# A minibinder against the toxin RelE

The target is the toxin RelE: MKKKALRVFKTAWFTKKARSAGIPDAELCKAARELTDGQGDDLGGNVWKKRLDKNTKRGIVVNKVGDFWVFVYVFAKSARENIDDRELRGFKKLARDYGAAKPADIDWMLEAKELVEICNG

The starting binder is: MDEEERELIRELYEIIEELIELMENDGDGSPVESLIEFESLQLRYRRLFRRIRNRNDKEFERIDKIFRELQDEFEEKFEEEEEEEEEEEED

Here is the predicted structure of the unmutated complex.
């Protein structure tokens, strides 16, 4: 498979949580590259779980949207062991919603700052 | 305003109502379930918003202002709930 340009997004919600947790964009970009290479927990339905190198006490939920990644949720492993089945079903539905979105829908979310694009220099 | 745009206004207000209801009841379940629904509502809103032909119409501007205020309110409320579950020294 030929590699395509990596596009990585954070929701506004994730952006605030990542900032307060001290998770820099560089660490997220590394994680996205690793996810693209299959290094992470594939939970099915375009939902992935990823552990960060410097923030090993935290779990990250990432939606795969075609060739994009959208960081959607971060949790402290000390506060919870994992996401539960209801939450996973919800994340899968969310991933389907992103997958059905047209490029213009994403553009509007970027313009509204509901999504933030990172890892593009 | 034509009938298609009136219907879009109705659908946008329905999303606003769902967001208000989400904020009134977000303490009943997992905070992450509330977040997932919030993200889904934002996507649904933007899909409808894309179909608006005259975005400078005062009614659409009013709807968008309301939606933005509710988004801010949700984010503040969810942040407070997450602080109860996380150690503050990790900020």
């Amino acid at each position: 498979m030929k590699k395509k340009a990596l596009r990585v997004f954070k929701t506004a919600w994730f952006t605030k949580k990542a900032r307060s947790a001290g998770i820099p964009d560089a660490e997220l970009c590394k994680a996205a590259r690793e996810l693209t290479d299959g290094q992470g927990d594939d939970l099915g339905g375009n939902v992935w779980k990823k552990r960060l190198d410097k923030n090993t006490k935290r779990g990250i939920v990432v939606n795969k949207v075609g060739d994009f990644w959208v960081f959607v949720y971060v949790f402290a492993k000390s506060a919870r062991e994992n996401i539960d089945d209801r939450e996973l079903r919800g994340f899968k539905k969310l991933a389907r919603d992103y997958g059905a979105a047209k490029p213009a829908d994403i553009d509007w979310m970027l313009e509204a700052k509901e999504l933030v694009e990172i890892c593009n220099g | 305003m034509d009938e298609e745009e009136r219907e879009l206004i109705r659908e946008l207000y329905e999303i606003i109502e769902e967001l208000i209801e989400l904020m009134e009841n977000d303490g009943d379940g997992s905070p992450v379930e509330s977040l997932i629904e919030f993200e889904s509502l934002q996507l649904r809103y933007r899909r409808l918003f894309r179909r608006i032909r005259n975005r400078n119409d005062k009614e659409f501007e009013r709807i968008d202002k309301i939606f933005r205020e509710l988004q801010d309110e949700f984010e503040e409320k969810f942040e407070e709930e997450e602080e109860e579950e996380e150690e503050e020294e990790e900020d």

All structures here are predicted, and every verdict on binding is computed from their interfaces rather than measured.

## Charged side chains on the binder's helices

The first variant makes the swap E86L in the binder's third helix, where the glutamate forms salt bridges with target K17 and R58. It is predicted to associate about as readily as the starting design, which remains the incumbent, the best design so far and the base for each new variant. The leucine only grazes target S20. The lost bridges may be worth little, as is common for ion pairs that compete with water.

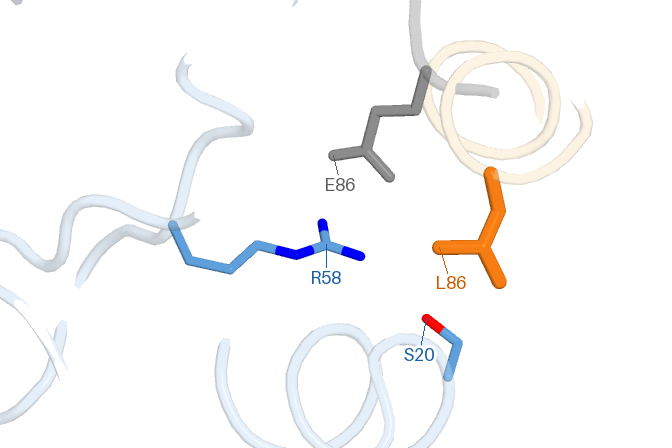
Binder swap E86L near target S20 and R58, with the old binder overlaid on the new pose, the old side chain gray, the new one orange and target residues blue. Only one of the repeated predictions is pictured each time, with dashes for its possible hydrogen bonds; the description keeps to bonds found in a majority of the models.

In the binder's second helix, E39K reverses the charge of a residue lying against target T11 and L94. This change decreases the predicted affinity. The lysine keeps those neighbors, reaches target V72, and hydrogen-bonds to T11 and the V72 backbone. The added contacts do not explain the loss, but a positive charge may be unwelcome on this partly nonpolar patch.

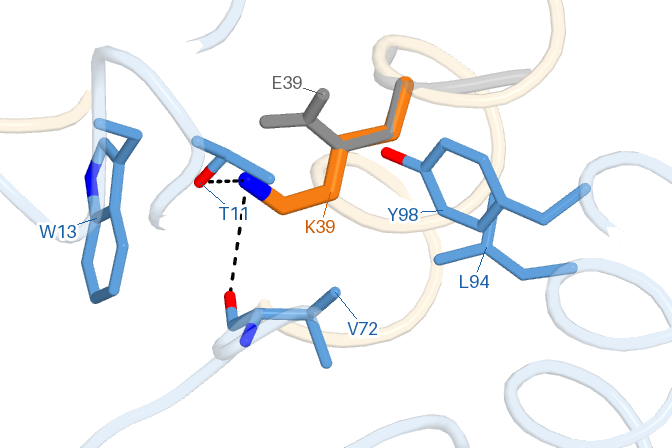
Binder swap E39K among target T11, W13, V72, L94 and Y98.

Farther along that helix, R50Q replaces an arginine that rests on target K102 and forms a salt bridge with target D105. In the model, the change seems to do little. The glutamine settles against target A104 and W108 instead, perhaps offsetting the lost ion pair. Elsewhere, binder E86 loses its bridge to target K17.

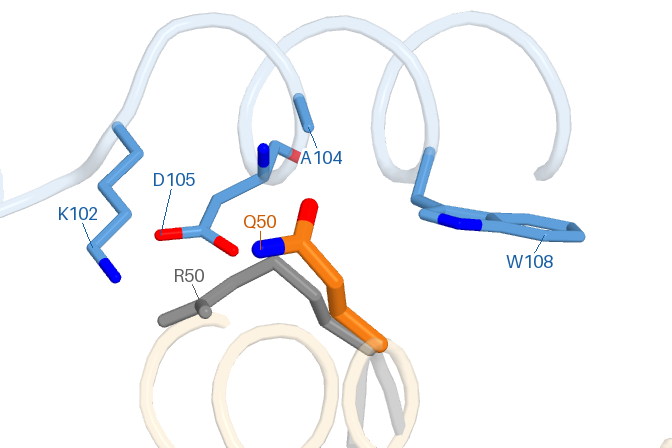
Binder swap R50Q beside target K102, A104, D105 and W108.

The next variant pairs E75G, at a binder residue bridged to target K16, with D91Q, at a tail position that has no lasting target contact. By prediction, it should bind about as well as the incumbent. Neither new residue holds on to the target, which suggests that the K16 bridge is dispensable.

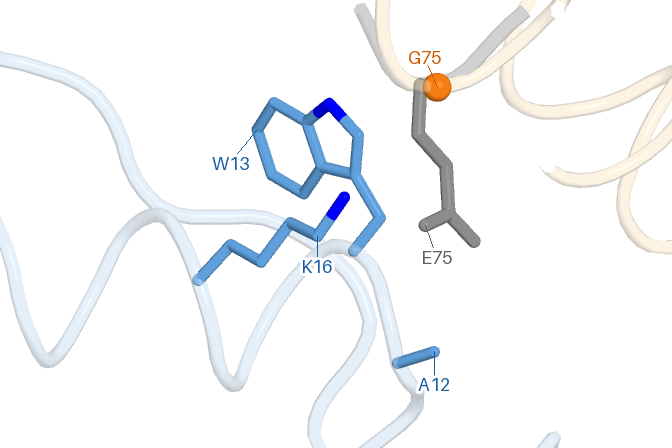
Binder swap E75G near target A12, W13 and K16.

## Around target F91, Y98 and E114

Binder I36 sits against target E87, G90 and F91, and I36M gives it a longer, unbranched side chain. Modelled engagement of the target persists essentially unchanged. The methionine trades E87 for target V72 and L94. Farther off, binder R47 gains a bridge to target D105 while binder R50 loses packing, so gains and losses may cancel.

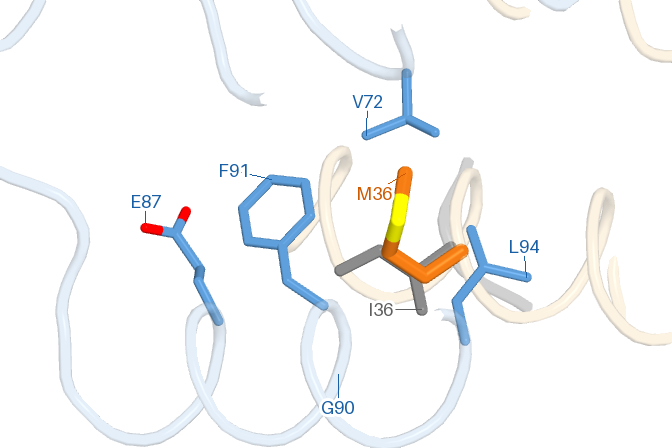
Binder swap I36M among target V72, E87, G90, F91 and L94.

Q71Y and E86A come together in the binder's third helix, where Q71 hydrogen-bonds to target E114 and E86 pairs with target K17 and R58. This variant is expected to show weaker binding than the incumbent. The tyrosine merely brushes target A12, and the alanine finds no steady partner. Since E86L gives up the same bridges without evident cost, the swap at 71 is the likelier cause, though it is not tested alone.

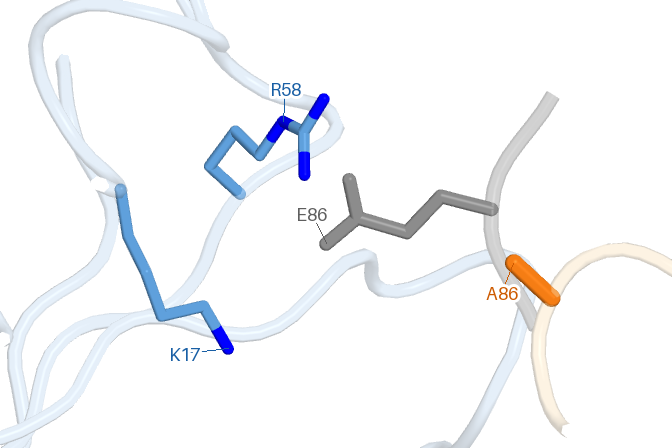
Binder swap E86A with target K17 and R58.

Binder L43 nestles among target D97, Y98 and M109. L43F enlarges it, accompanied by E90D at a tail position with no steady target contact. The variant is predicted to associate less readily than the incumbent. The phenylalanine exchanges M109 for target A101, while D90 stays free. Binder R50 also loses packing, and binder E75 loses its bridge to target K16. The ring may be too bulky for this site, although the swaps are not separated.

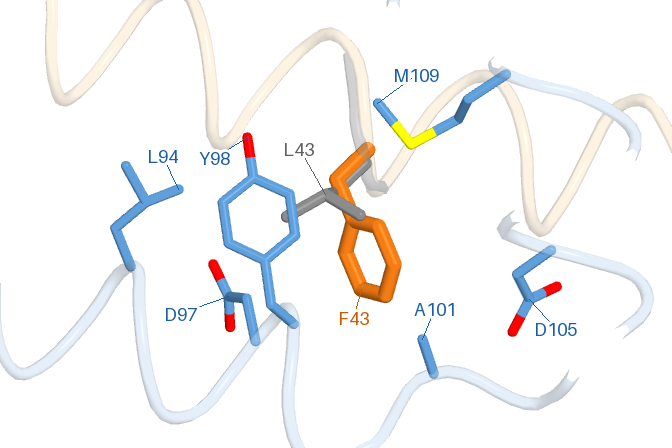
Binder swap L43F among target D97, Y98, A101 and M109.

## Along the binder's second helix

R50N puts a short amide in place of the binder arginine that meets target K102 and D105. The change does not appreciably alter the computed affinity. The asparagine lies against target A104 and W108 and hydrogen-bonds to D105 and W108. Taken with R50Q, this suggests that a neutral polar residue can stand in for the charge.

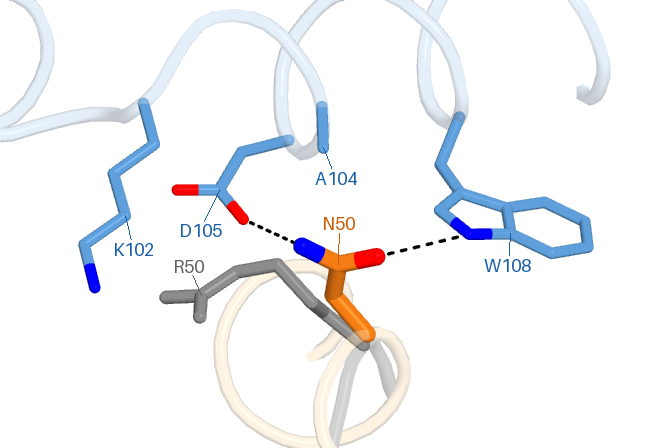
Binder swap R50N beside target K102, A104, D105 and W108.

I36V trims the binder side chain facing target E87, G90 and F91, while E86Q neutralizes the partner of target K17 and R58. The pair seems to make no real difference to predicted binding. The valine retains G90 and F91, and the glutamine makes no stable contact. A smaller nonpolar group apparently covers enough of this patch.

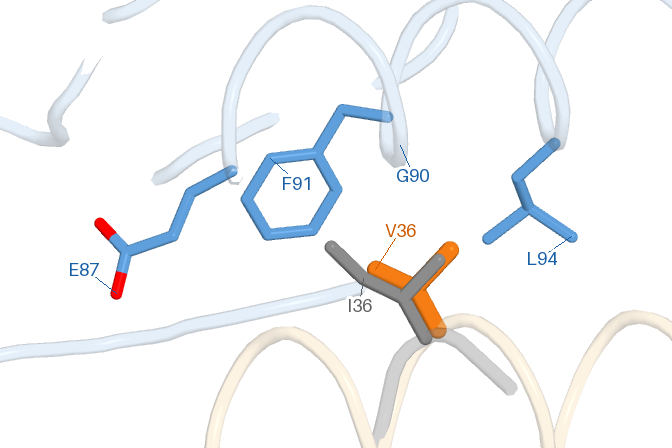
Binder swap I36V facing target E87, G90, F91 and L94.

E39L removes the charge from the binder residue that touches target T11 and L94. According to the model, this variant should bind about as tightly as the incumbent. The leucine keeps those contacts and adds target V72. Lysine reaches the same residues yet fares worse, which points toward its positive charge, more than the missing glutamate, as the difficulty.

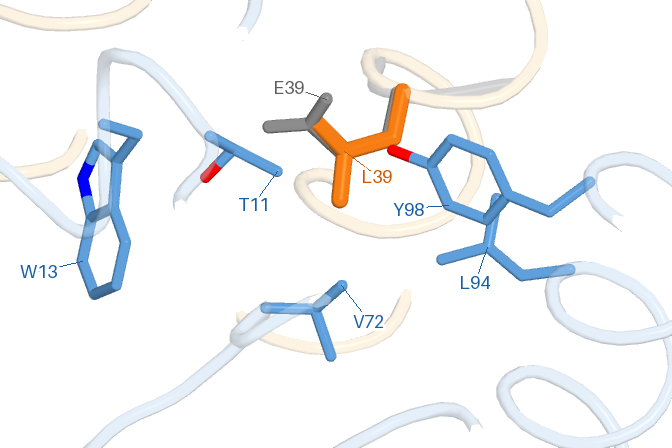
Binder swap E39L among target T11, W13, V72, L94 and Y98.

E39R replaces the same glutamate beside target T11 and L94, together with D91E at the binder's unengaged tip. Predicted engagement wanes sharply. The arginine keeps those neighbors and hydrogen-bonds to T11, and binder E91 remains free. Binder E82 gains contact with target W13, but binder S30 and I36 lose their hold on target E87. The arginine is not tested alone, yet the parallel with E39K suggests that a long cation suits this site poorly, perhaps because the target is itself rich in basic residues.

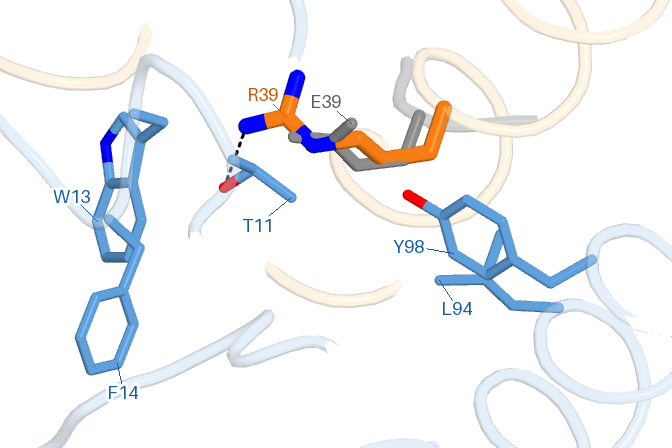
Binder swap E39R among target T11, W13, F14, L94 and Y98.

Q42M and F67L alter residues on the binder's second and third helices, each in only glancing contact with target E114. The variant will presumably show weaker binding than the incumbent, going by the prediction. The methionine now presses against E114, the leucine still only skims it, and binder Q71 loses its hydrogen bond to it. That bond also disappears in the Q71Y variant, so this carboxylate may prefer a polar partner to nonpolar cover.

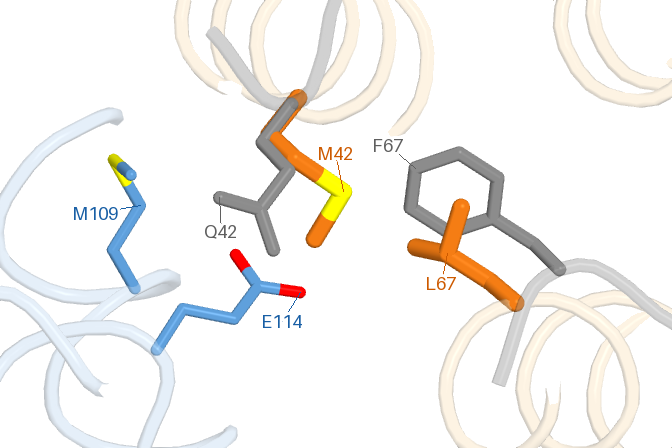
Binder swaps Q42M and F67L near target M109 and E114.

I36V returns at the binder position over target E87, G90 and F91, now with E90N at a tail residue lacking a steady partner. These changes leave the predicted affinity about where it was. Again the valine holds G90 and F91 and releases E87, and the tail residue stays unengaged. The isoleucine's reach to E87 appears to matter little.

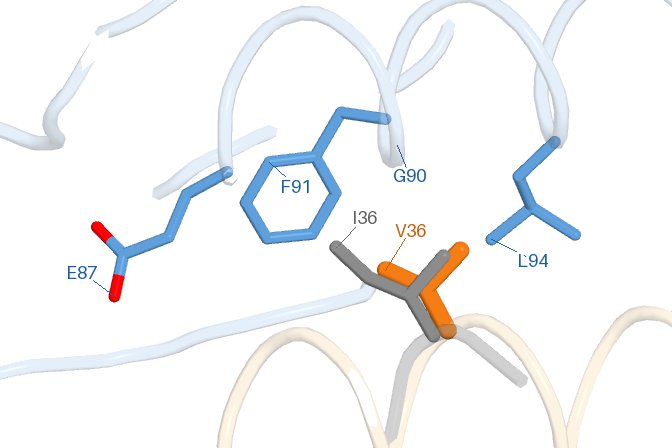
Binder swap I36V with target E87, G90, F91 and L94.

## The target's tryptophans, W108 and W13

In the loop after the binder's second helix, R55 leans on target W108, and R55K exchanges one cation for another. The change seems to help predicted binding, and this variant becomes the incumbent. The lysine rests on the same tryptophan, so the contacts do not explain the gain. Its slimmer tip may simply fit better beside the ring.

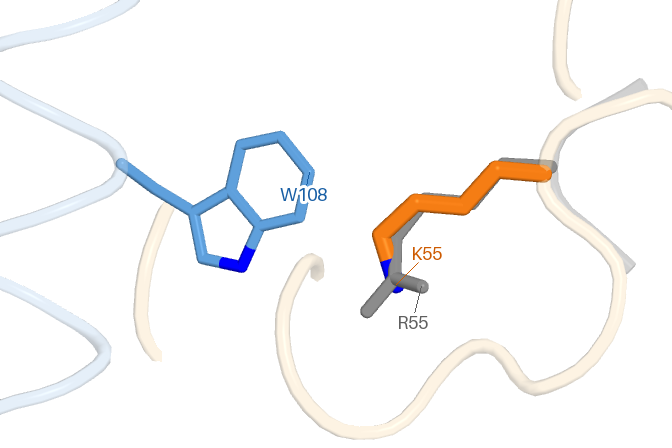
Binder swap R55K beside target W108.

With K55 in place, the binder takes L35F and E39L together. L35 touches target W13, and E39 touches target T11 and L94. By prediction, the variant should bind more tightly than the incumbent, and both swaps are carried forward. The phenylalanine stays on W13, and the leucine adds target V72. Among other shifts, binder F78 gains target Y73 and binder E82 leaves target K17.

An aromatic ring beside a leucine plausibly makes a more continuous nonpolar surface. E39L alone is neutral in the starting design, and L35F is never tried alone, so the gain could belong to the phenylalanine or to the combination.

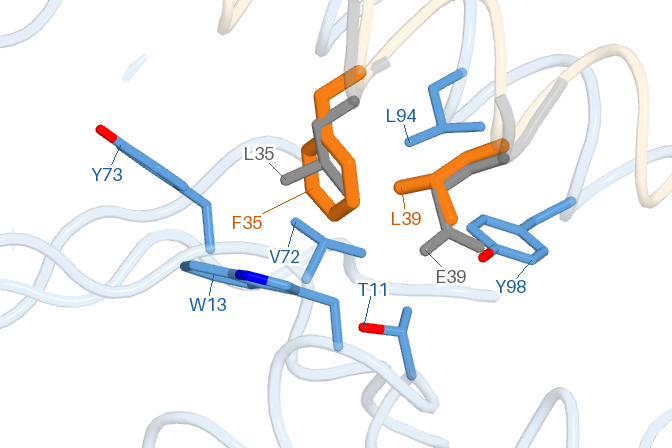
Binder swaps L35F and E39L among target T11, W13, V72, Y73, L94 and Y98.

## The Y98 site and the binder's loops

L43V shortens the binder residue lodged among target D97, Y98 and M109. Computed engagement holds about level, and the incumbent keeps its leucine. The valine preserves the same contacts, including the one with M109 that phenylalanine loses. This site seems to accept a smaller aliphatic group more easily than a large ring.

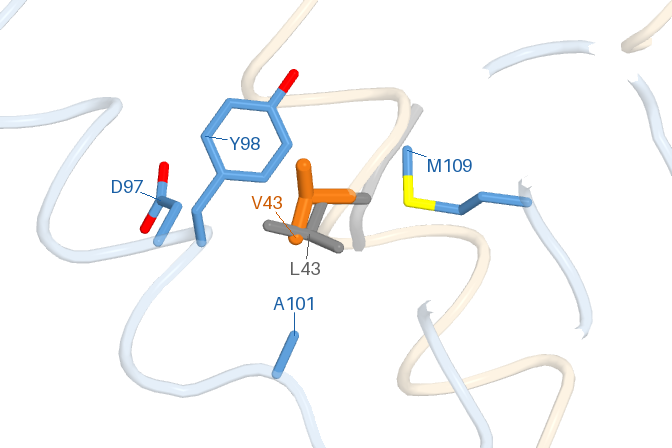
Binder swap L43V among target D97, Y98, A101 and M109.

In the loop before the binder's second helix, S30N replaces a serine hydrogen-bonded to target E87. The variant is expected to show binding on par with the incumbent and is not kept. The asparagine preserves the bond and adds packing against E87, while binder E33 comes close to the like-charged target D84. A small gain and a small repulsion may balance.

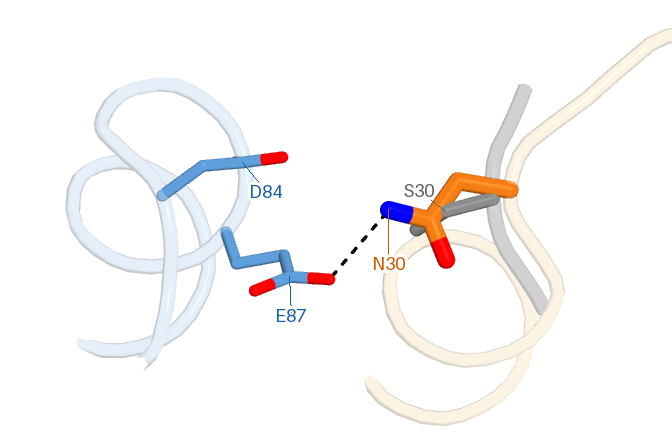
Binder swap S30N near target D84 and E87.

E89K reverses a charge in the binder's tail, where the glutamate lies against target S78. The variant is predicted to associate about as readily as the incumbent, which stays in place. The lysine makes only faint contact with target S78 and A79. Elsewhere, binder D28 gains a bridge to target R86, and binder E82 slips off target W13. The tail probably contributes little with either charge.

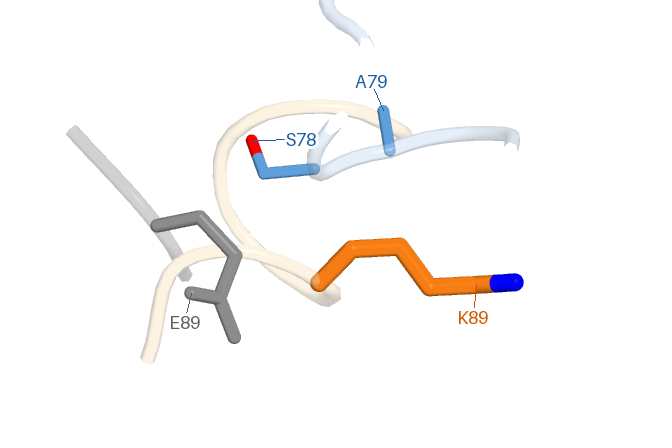
Binder swap E89K near target S78 and A79, with the old binder overlaid on the new pose.

## The interface as a whole

The best design carries L35F, E39L and R55K. It is predicted to bind far better than the starting design, and its interface is modelled with confidence.

Its sequence is: MDEEERELIRELYEIIEELIELMENDGDGSPVESFIEFLSLQLRYRRLFRRIRNKNDKEFERIDKIFRELQDEFEEKFEEEEEEEEEEEED

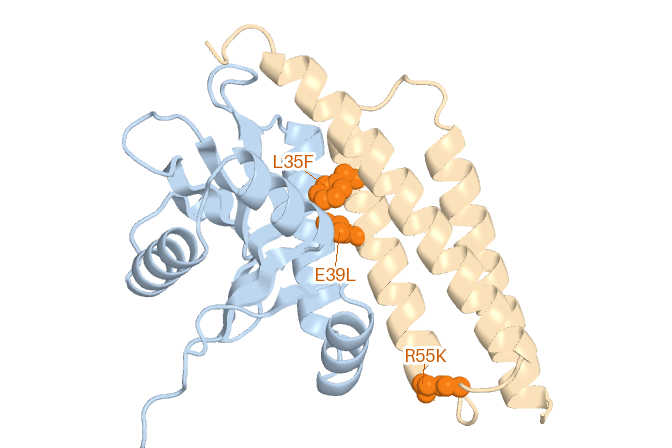
The whole final complex, with the target pale blue, the binder pale orange and the side chains changed by L35F, E39L and R55K as orange spheres.

The predictions favor a binder whose second helix presents a nonpolar stripe to RelE. Binder V32 and I36 cover target F91, binder F35 and L39 span target W13, V72 and L94, and binder L43 meets target Y98 and M109. Phenylalanine at 35 and leucine at 39 are favored as a pair. Position 36 accepts isoleucine, valine or methionine, and position 43 accepts leucine or valine. Beyond the helix, lysine is preferred to arginine at binder position 55, against target W108.

Among polar contacts, the hydrogen bond from binder Q71 to target E114 looks worth preserving, although the evidence comes from paired swaps. Serine or asparagine at binder position 30 can supply the bond to target E87. The salt bridges from binder R50, E75 and E86 each appear replaceable. The predictions argue most clearly against a positive charge at binder position 39, and more tentatively against a bulky ring at 43 or swaps that deprive target E114 of its bond to binder Q71.